# Substitutions in a minibinder against a Vibrio CopG domain protein

The target, a ribbon-helix-helix CopG domain-containing protein from Vibrio, has the sequence: MSGKIEDALKEQFDTVSRINELRRKNYPSTLNDRLVVRSNDDLKKAFEELCKASGHKPSAAIRLMMLKSIRDWQLNV

The starting design, a 93-residue minibinder, has the sequence: SFLGLDEDGFLDVAKQVKKEIKSDNPSEKDKARAAANYLMARAWKEKGKASKELIDMADFFRKQLIKKGIDISKLDKVSADELEKKLEELKKQ

Folding the sequences together gives this model.
């Protein structure tokens, strides 16, 4: 088996293992960090209105979206 | 699972490698990644735990490797048990 194939095997295994780890992790409810998203006032206002209509505070909606994206290992963008 | 890996995580990575090997001029790294994915998918199939999607992915990689001139006969000699053993060795490096 060639060294390039061996390198690819290790890379693939490590990548998939890391994905599995992140998807299975139980993220604690402790909020000890922040993600800053720069926006404009029109975009922010529209998103706040969407969240209100959906019964969520904007920050909570974003955290739920983060968790779902990680669980699915997919960004719907 | 195979080697503690979820099939879904493997398939997510394999789909990107699928795009790379389909190009008209894949790199040697792309070919190596395709070979690695073929070996892993075939090992799942040998263990009898593979979904239809994973079986199809193995068939896809095998056909692409042949089409791109890679010696499939050497890859076909690698059993699932041999692959597991090799990966355990590589993890220690």

The site is largely helical. Binder helices 2 and 5 cover the target's Ile5, Ala8, Leu9 and Phe13, while helix 1 and the preceding loop run from the target's Gln12 and Val16 toward Arg24. All structures and outcomes here are computed, and none has been confirmed by experiment. Each variant is built on, and compared with, the working design, the best obtained up to that point.

## L75M and L87R

Introduced together, L75M and L87R are predicted to be neutral for binding and are not retained. Position 75, in helix 4, loses a marginal contact with the target's Ile5. In helix 5, Arg87 rests on the target's Phe13 instead of Leu9, apparently an even exchange.

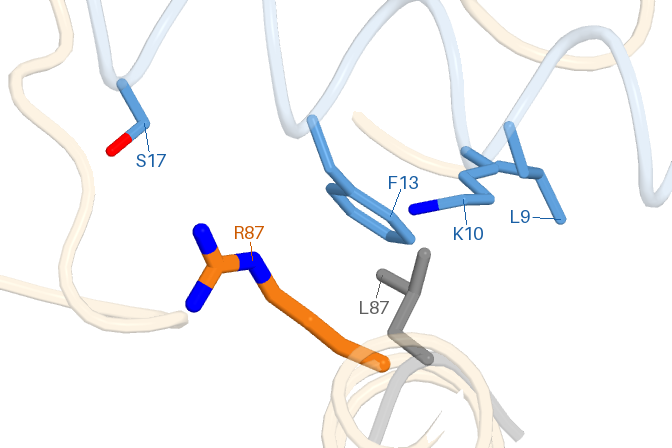
L87R near target Leu9, Lys10, Phe13 and Ser17, with the old side chain gray, the new one orange and target residues blue. In every panel, a dashed line is a polar contact in that particular model; some don't hold up in repeat predictions, and the text doesn't count them.

## I55L

With I55L, the binder is expected to track the working design closely. Neither side chain at this helix 3 position holds a contact with the target, and Ile55 stays.

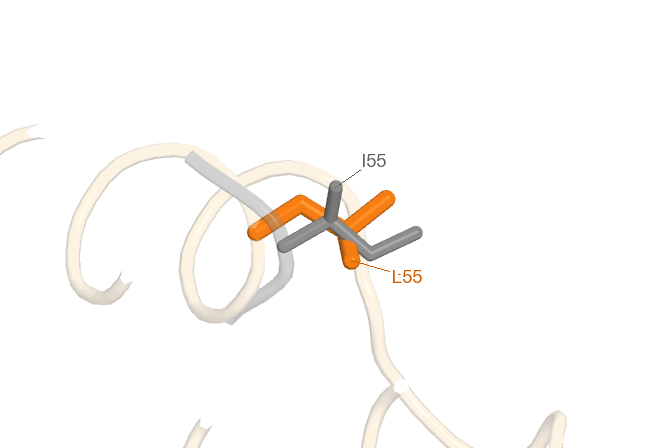
I55L, with no target residue close enough to draw.

## L39K

L39K is unfavorable for predicted binding and is dropped. Leu39, in helix 2, lies against the target's Met1. Lysine may suit this nonpolar setting poorly, but the variant's pose is too uncertain to show what happens.

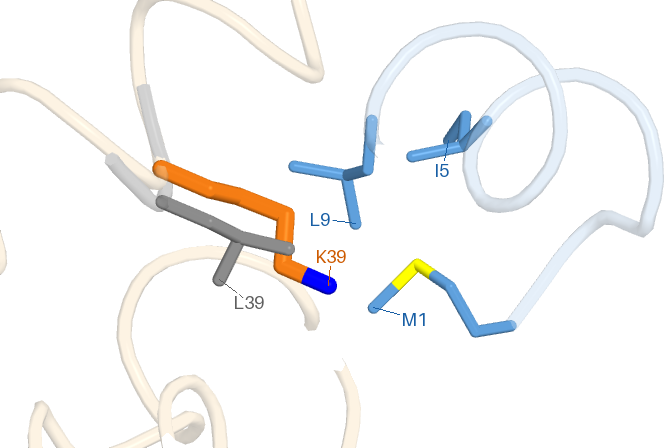
L39K near target Met1, Ile5 and Leu9.

## V13T and R33F

Carrying V13T and R33F, the binder is predicted to bind as before. In helix 1, Thr13 keeps valine's contacts with the target's Thr15 and Val16, reaches Ile19 and hydrogen-bonds to Gln12. In helix 2, Phe33 trades a salt bridge to the target's Glu11 for packing against Ala8 and Glu11. The effects may cancel, and neither substitution is kept.

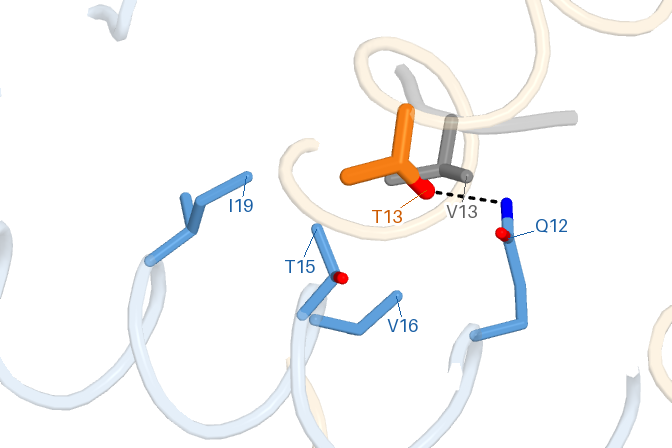
V13T near target Gln12, Thr15, Val16 and Ile19.

## D8E

Modeling suggests that the binder retains its affinity upon D8E. Asp8, in helix 1, only grazes the target's Arg23, whereas the longer glutamate forms a salt bridge with it. The new ion pair brings no evident benefit, and the working design stands.

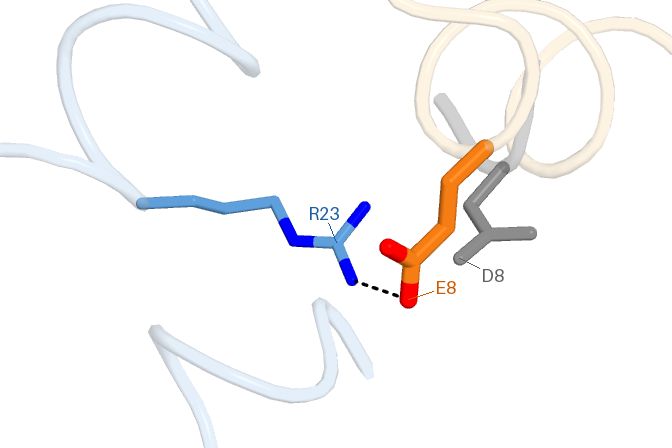
D8E beside target Arg23.

## G9S

G9S is a predicted improvement for binding and enters the working design. Gly9, in helix 1, makes only glancing contact with the target. Serine hydrogen-bonds to the target's Asn20 and Arg23, and the backbone of binder Asp6 gains a hydrogen bond to Asn20. A small polar side chain probably anchors the start of this helix.

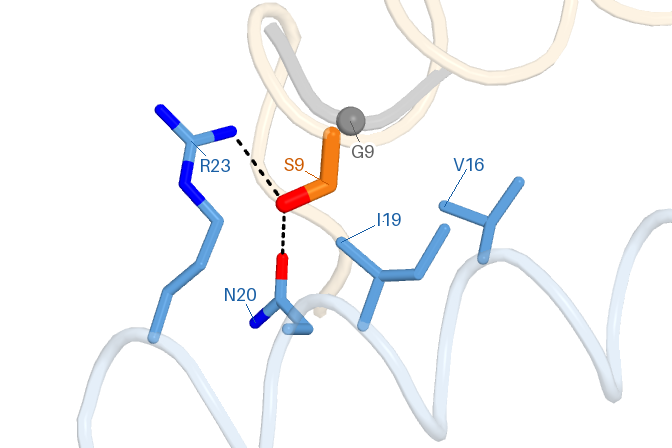
G9S near target Val16, Ile19, Asn20 and Arg23.

## D6E, D8K and D12A

With D6E, D8K and D12A, the binder is expected to outbind the working design, and all three are carried forward. In the loop, Asp6 pairs with the target's Arg24, while Glu6 reaches both Arg23 and Arg24. Lys8 forms a salt bridge with the target's Asp72, despite lying near the like charge of Arg23. Ala12, in helix 1, gives up aspartate's bridge to Arg23 but still touches the target's Trp73. The charges may be better matched overall, although no single substitution can be credited.

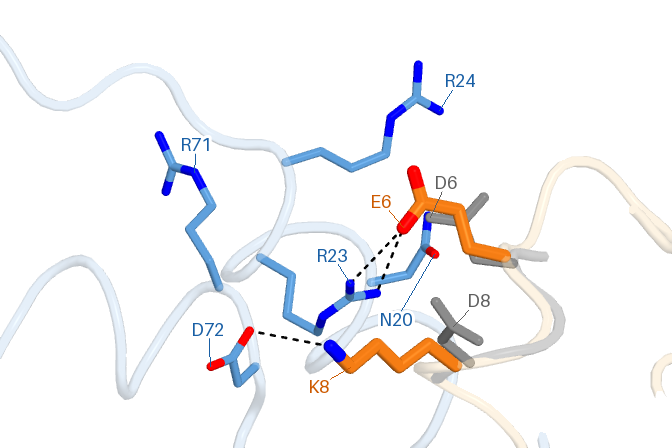
D6E and D8K near target Asn20, Arg23, Arg24, Arg71 and Asp72.

## S9D

S9D is neutral for predicted binding, so Ser9 remains. Aspartate keeps the hydrogen bond to the target's Asn20 and meets Arg23 through a salt bridge instead of a hydrogen bond, while binder Glu6 loses its backbone bond to Asn20. Either small polar residue seems to serve.

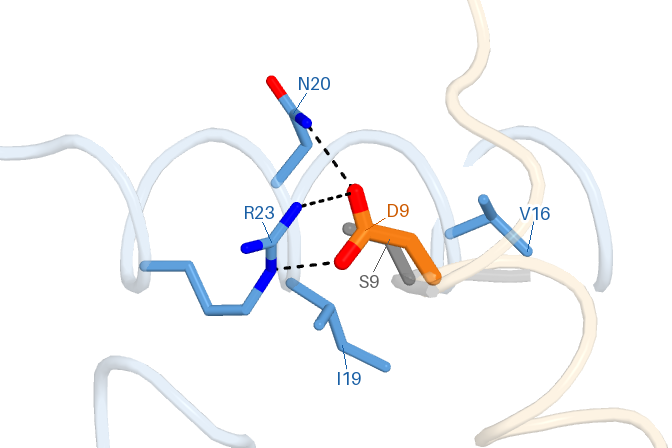
S9D near target Val16, Ile19, Asn20 and Arg23.

## E6Y and V17Y

With E6Y and V17Y, the binder is predicted to bind less readily, and both are discarded. Tyr6 leans on the target's Asn20 but loses the backbone hydrogen bond and both arginine salt bridges. Position 17, in helix 1, scarcely reaches the target's Gln12 with either residue. The missing acid is the likelier cause, though it is not isolated here.

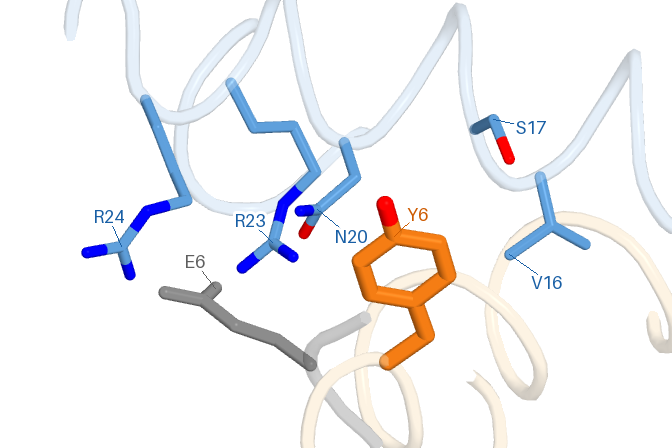
E6Y near target Val16, Ser17, Asn20, Arg23 and Arg24.

## K15R and L87I

Modeling suggests that the binder gains affinity upon K15R and L87I, and both join the working design. Position 15, in helix 1, has no lasting target contact before or after. Leu87 by now touches the target's Leu9 and Phe13, whereas Ile87 touches only Phe13. Binder Glu28 newly meets the target's Lys4, but the contacts do not clearly explain the gain.

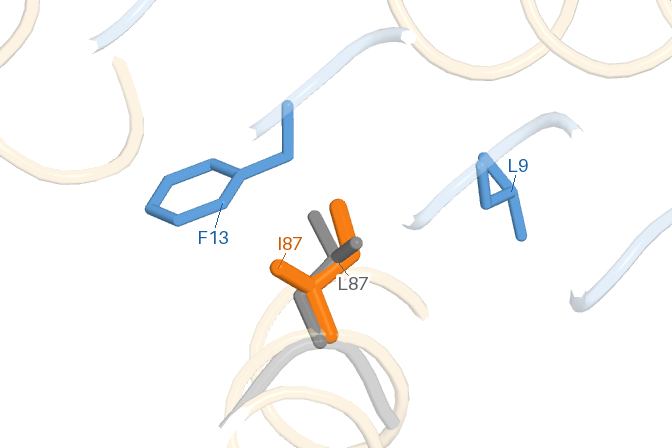
L87I near target Leu9 and Phe13.

## E6N

Introduced alone, E6N is a predicted setback for binding and is rejected. Asparagine hydrogen-bonds to the target's Arg23, but both salt bridges and the backbone bond to Asn20 disappear. A neutral amide appears to be a poor replacement for a carboxylate facing two arginines.

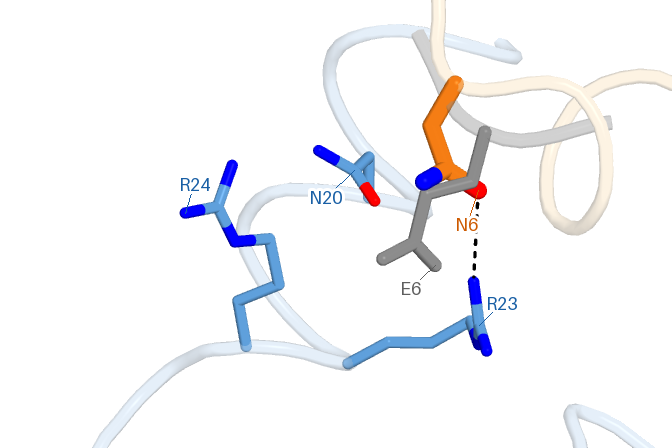
E6N near target Asn20, Arg23 and Arg24.

## K74G

With K74G, the binder is expected to match the working design. This helix 4 position does not engage the target as either residue, and Lys74 is kept.

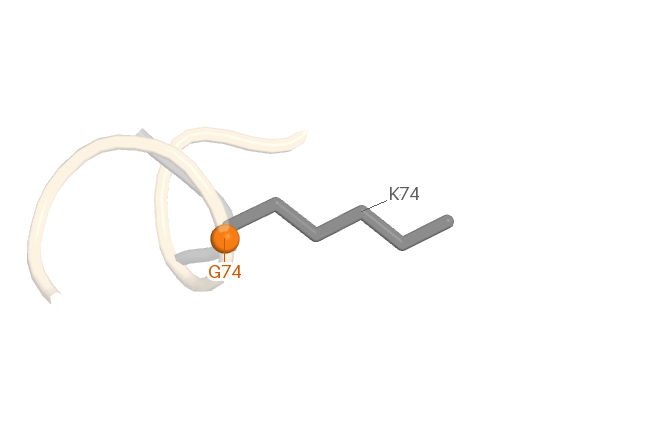
K74G, with no target residue within drawing range.

## V17I, K29R and N37R

V17I, K29R and N37R are together strongly unfavorable for predicted binding and are abandoned. In helix 2, Asn37 hydrogen-bonds to the target's Gln12, while binder Val17 and Lys29 brush Gln12 and Glu11, respectively. In the variant the pose shifts, and none of the new residues keeps a contact. Arginine may be too long for position 37, but the cause is not isolated.

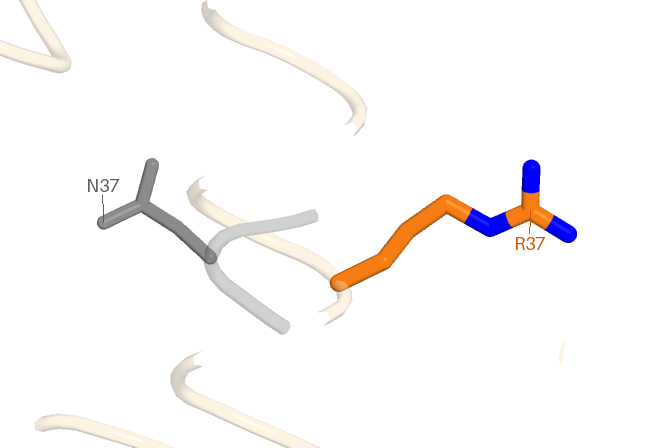
N37R, with the old binder laid onto the new pose and no target residue close enough to draw.

## A35W and A36W

Bearing A35W and A36W, the binder is predicted to bind far less readily, so both alanines stay. They sit in helix 2 against the target's Ile5, Ala8 and Leu9. The tryptophans keep those contacts, and Trp36 adds a hydrogen bond to the Ile5 backbone. However, binder Glu28 and Ala32 lose the target's Lys4, and binder Met40 loses Leu9, suggesting that the rings disturb closely fitted helices.

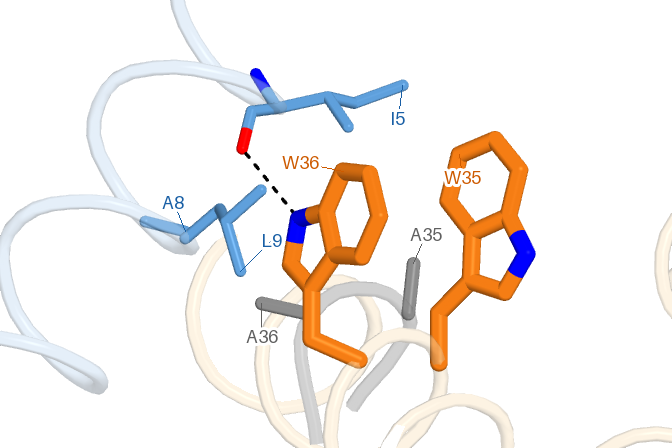
A35W and A36W near target Ile5, Ala8 and Leu9.

## E6I and S9L

Modeling suggests that the binder loses much affinity upon E6I and S9L, and neither is adopted. Ile6 hardly reaches the target and forms no salt bridges. Leu9 of the binder touches more target residues than serine does, including Val16, Ile19 and Trp73, but loses the hydrogen bonds to Asn20 and Arg23. Wider nonpolar contact apparently cannot replace this polar network.

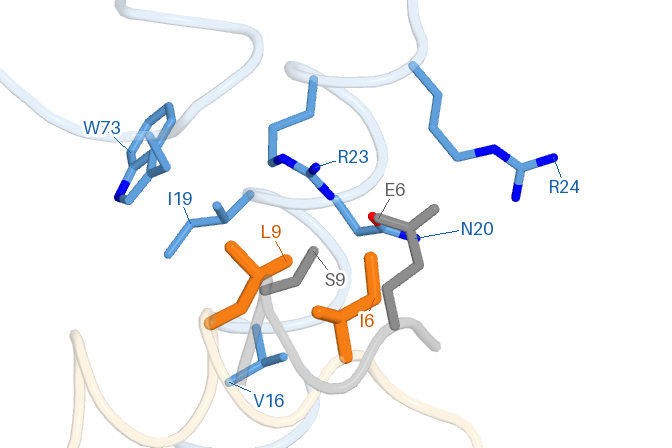
E6I and S9L near target Val16, Ile19, Asn20, Arg23, Arg24 and Trp73.

## E6K

E6K is a large predicted setback for binding, and binder Glu6 is retained. Lysine preserves the backbone hydrogen bond to the target's Asn20 but loses the salt bridges to Arg23 and Arg24. Reversing the charge costs more than neutralizing it with asparagine, consistent with repulsion from the arginines.

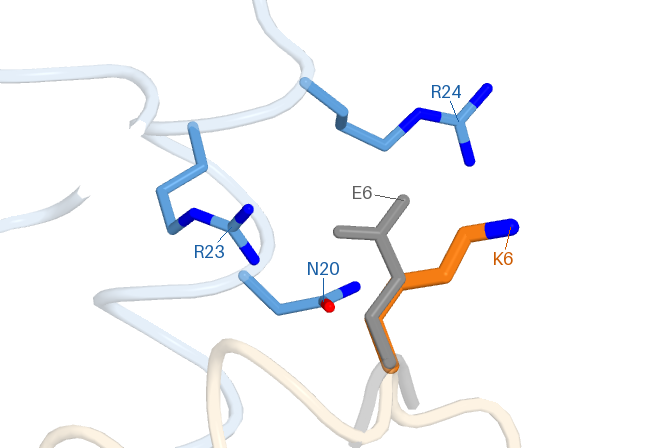
E6K near target Asn20, Arg23 and Arg24.

## L5S, V13L and A36N

With L5S, V13L and A36N, the binder is expected to fall far below the working design, which stands. Leu5, in the loop, contacts the target's Phe13, Ser17 and Asn20, whereas Ser5 merely skims Arg24. Binder Glu6 also loses its bonds to Asn20 and Arg23. Leu13 and Asn36 both add contact with the target's Gln12. A loosened loop is a plausible cause, but the three effects cannot be separated.

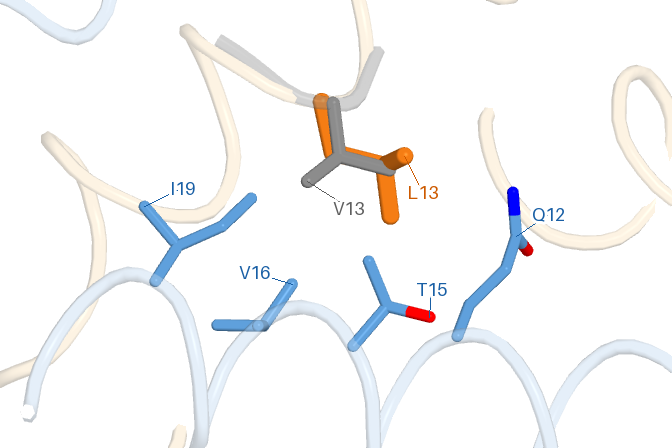
V13L near target Gln12, Thr15, Val16 and Ile19.

## V13Y, A36M and K86N

V13Y, A36M and K86N are jointly unfavorable for predicted binding and are not kept. Tyr13 and Met36 retain the earlier contacts and reach the target's Gln12, but binder Ala32 loses the target's Lys4 and Ile5. In helix 5, Asn86 forfeits lysine's salt bridge to the target's Glu6. Crowding, the lost ion pair or both may be responsible.

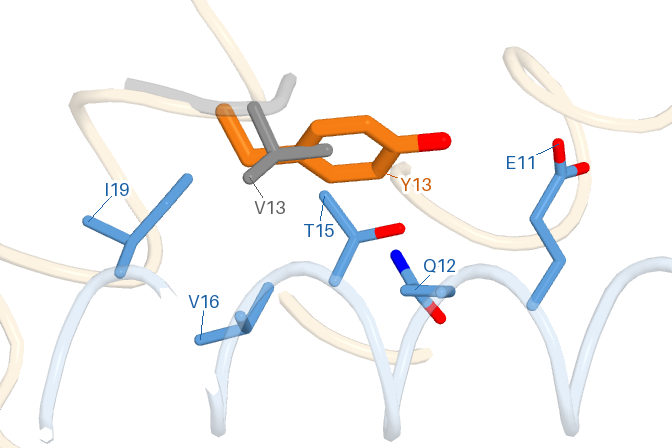
V13Y near target Glu11, Gln12, Thr15, Val16 and Ile19.

## The resulting design

The best design carries D6E, D8K, G9S, D12A, K15R and L87I. It has a confidently modeled interface and is predicted to bind far better than the starting design.

Its sequence is: SFLGLEEKSFLAVARQVKKEIKSDNPSEKDKARAAANYLMARAWKEKGKASKELIDMADFFRKQLIKKGIDISKLDKVSADELEKKIEELKKQ

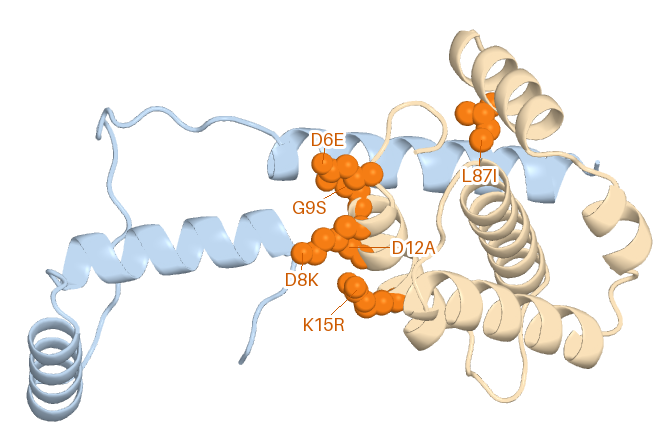
The final complex, with the target pale blue, the binder pale orange and side chains that differ from the start as orange spheres.

## What the target asks of a binder

The predictions most clearly favor an acid at binder position 6, facing the target's Arg23 and Arg24, and a small polar residue, serine or aspartate, at position 9, bonding to Asn20 and Arg23. Further acids at positions 8 and 9 bring no additional predicted gain. Lys8, Ala12, Arg15 and Ile87 are supported only in combination.

Elsewhere, the favored design places binder Leu3, Leu5 and Ile87 against the target's Phe13, binder Phe10 and Val13 against Val16, and binder Met40 and Leu83 against Leu9. Alanines at 32, 35 and 36 let helix 2 sit close to the target, while binder Asn37 and Lys86 pair with the target's Gln12 and Glu6.

The predictions argue against a neutral or positive residue at binder position 6 and against lysine at 39. Less certainly, since these occur only in combinations, they disfavor enlarging positions 35 to 37, leucine at 9, and removing Leu5 or Lys86.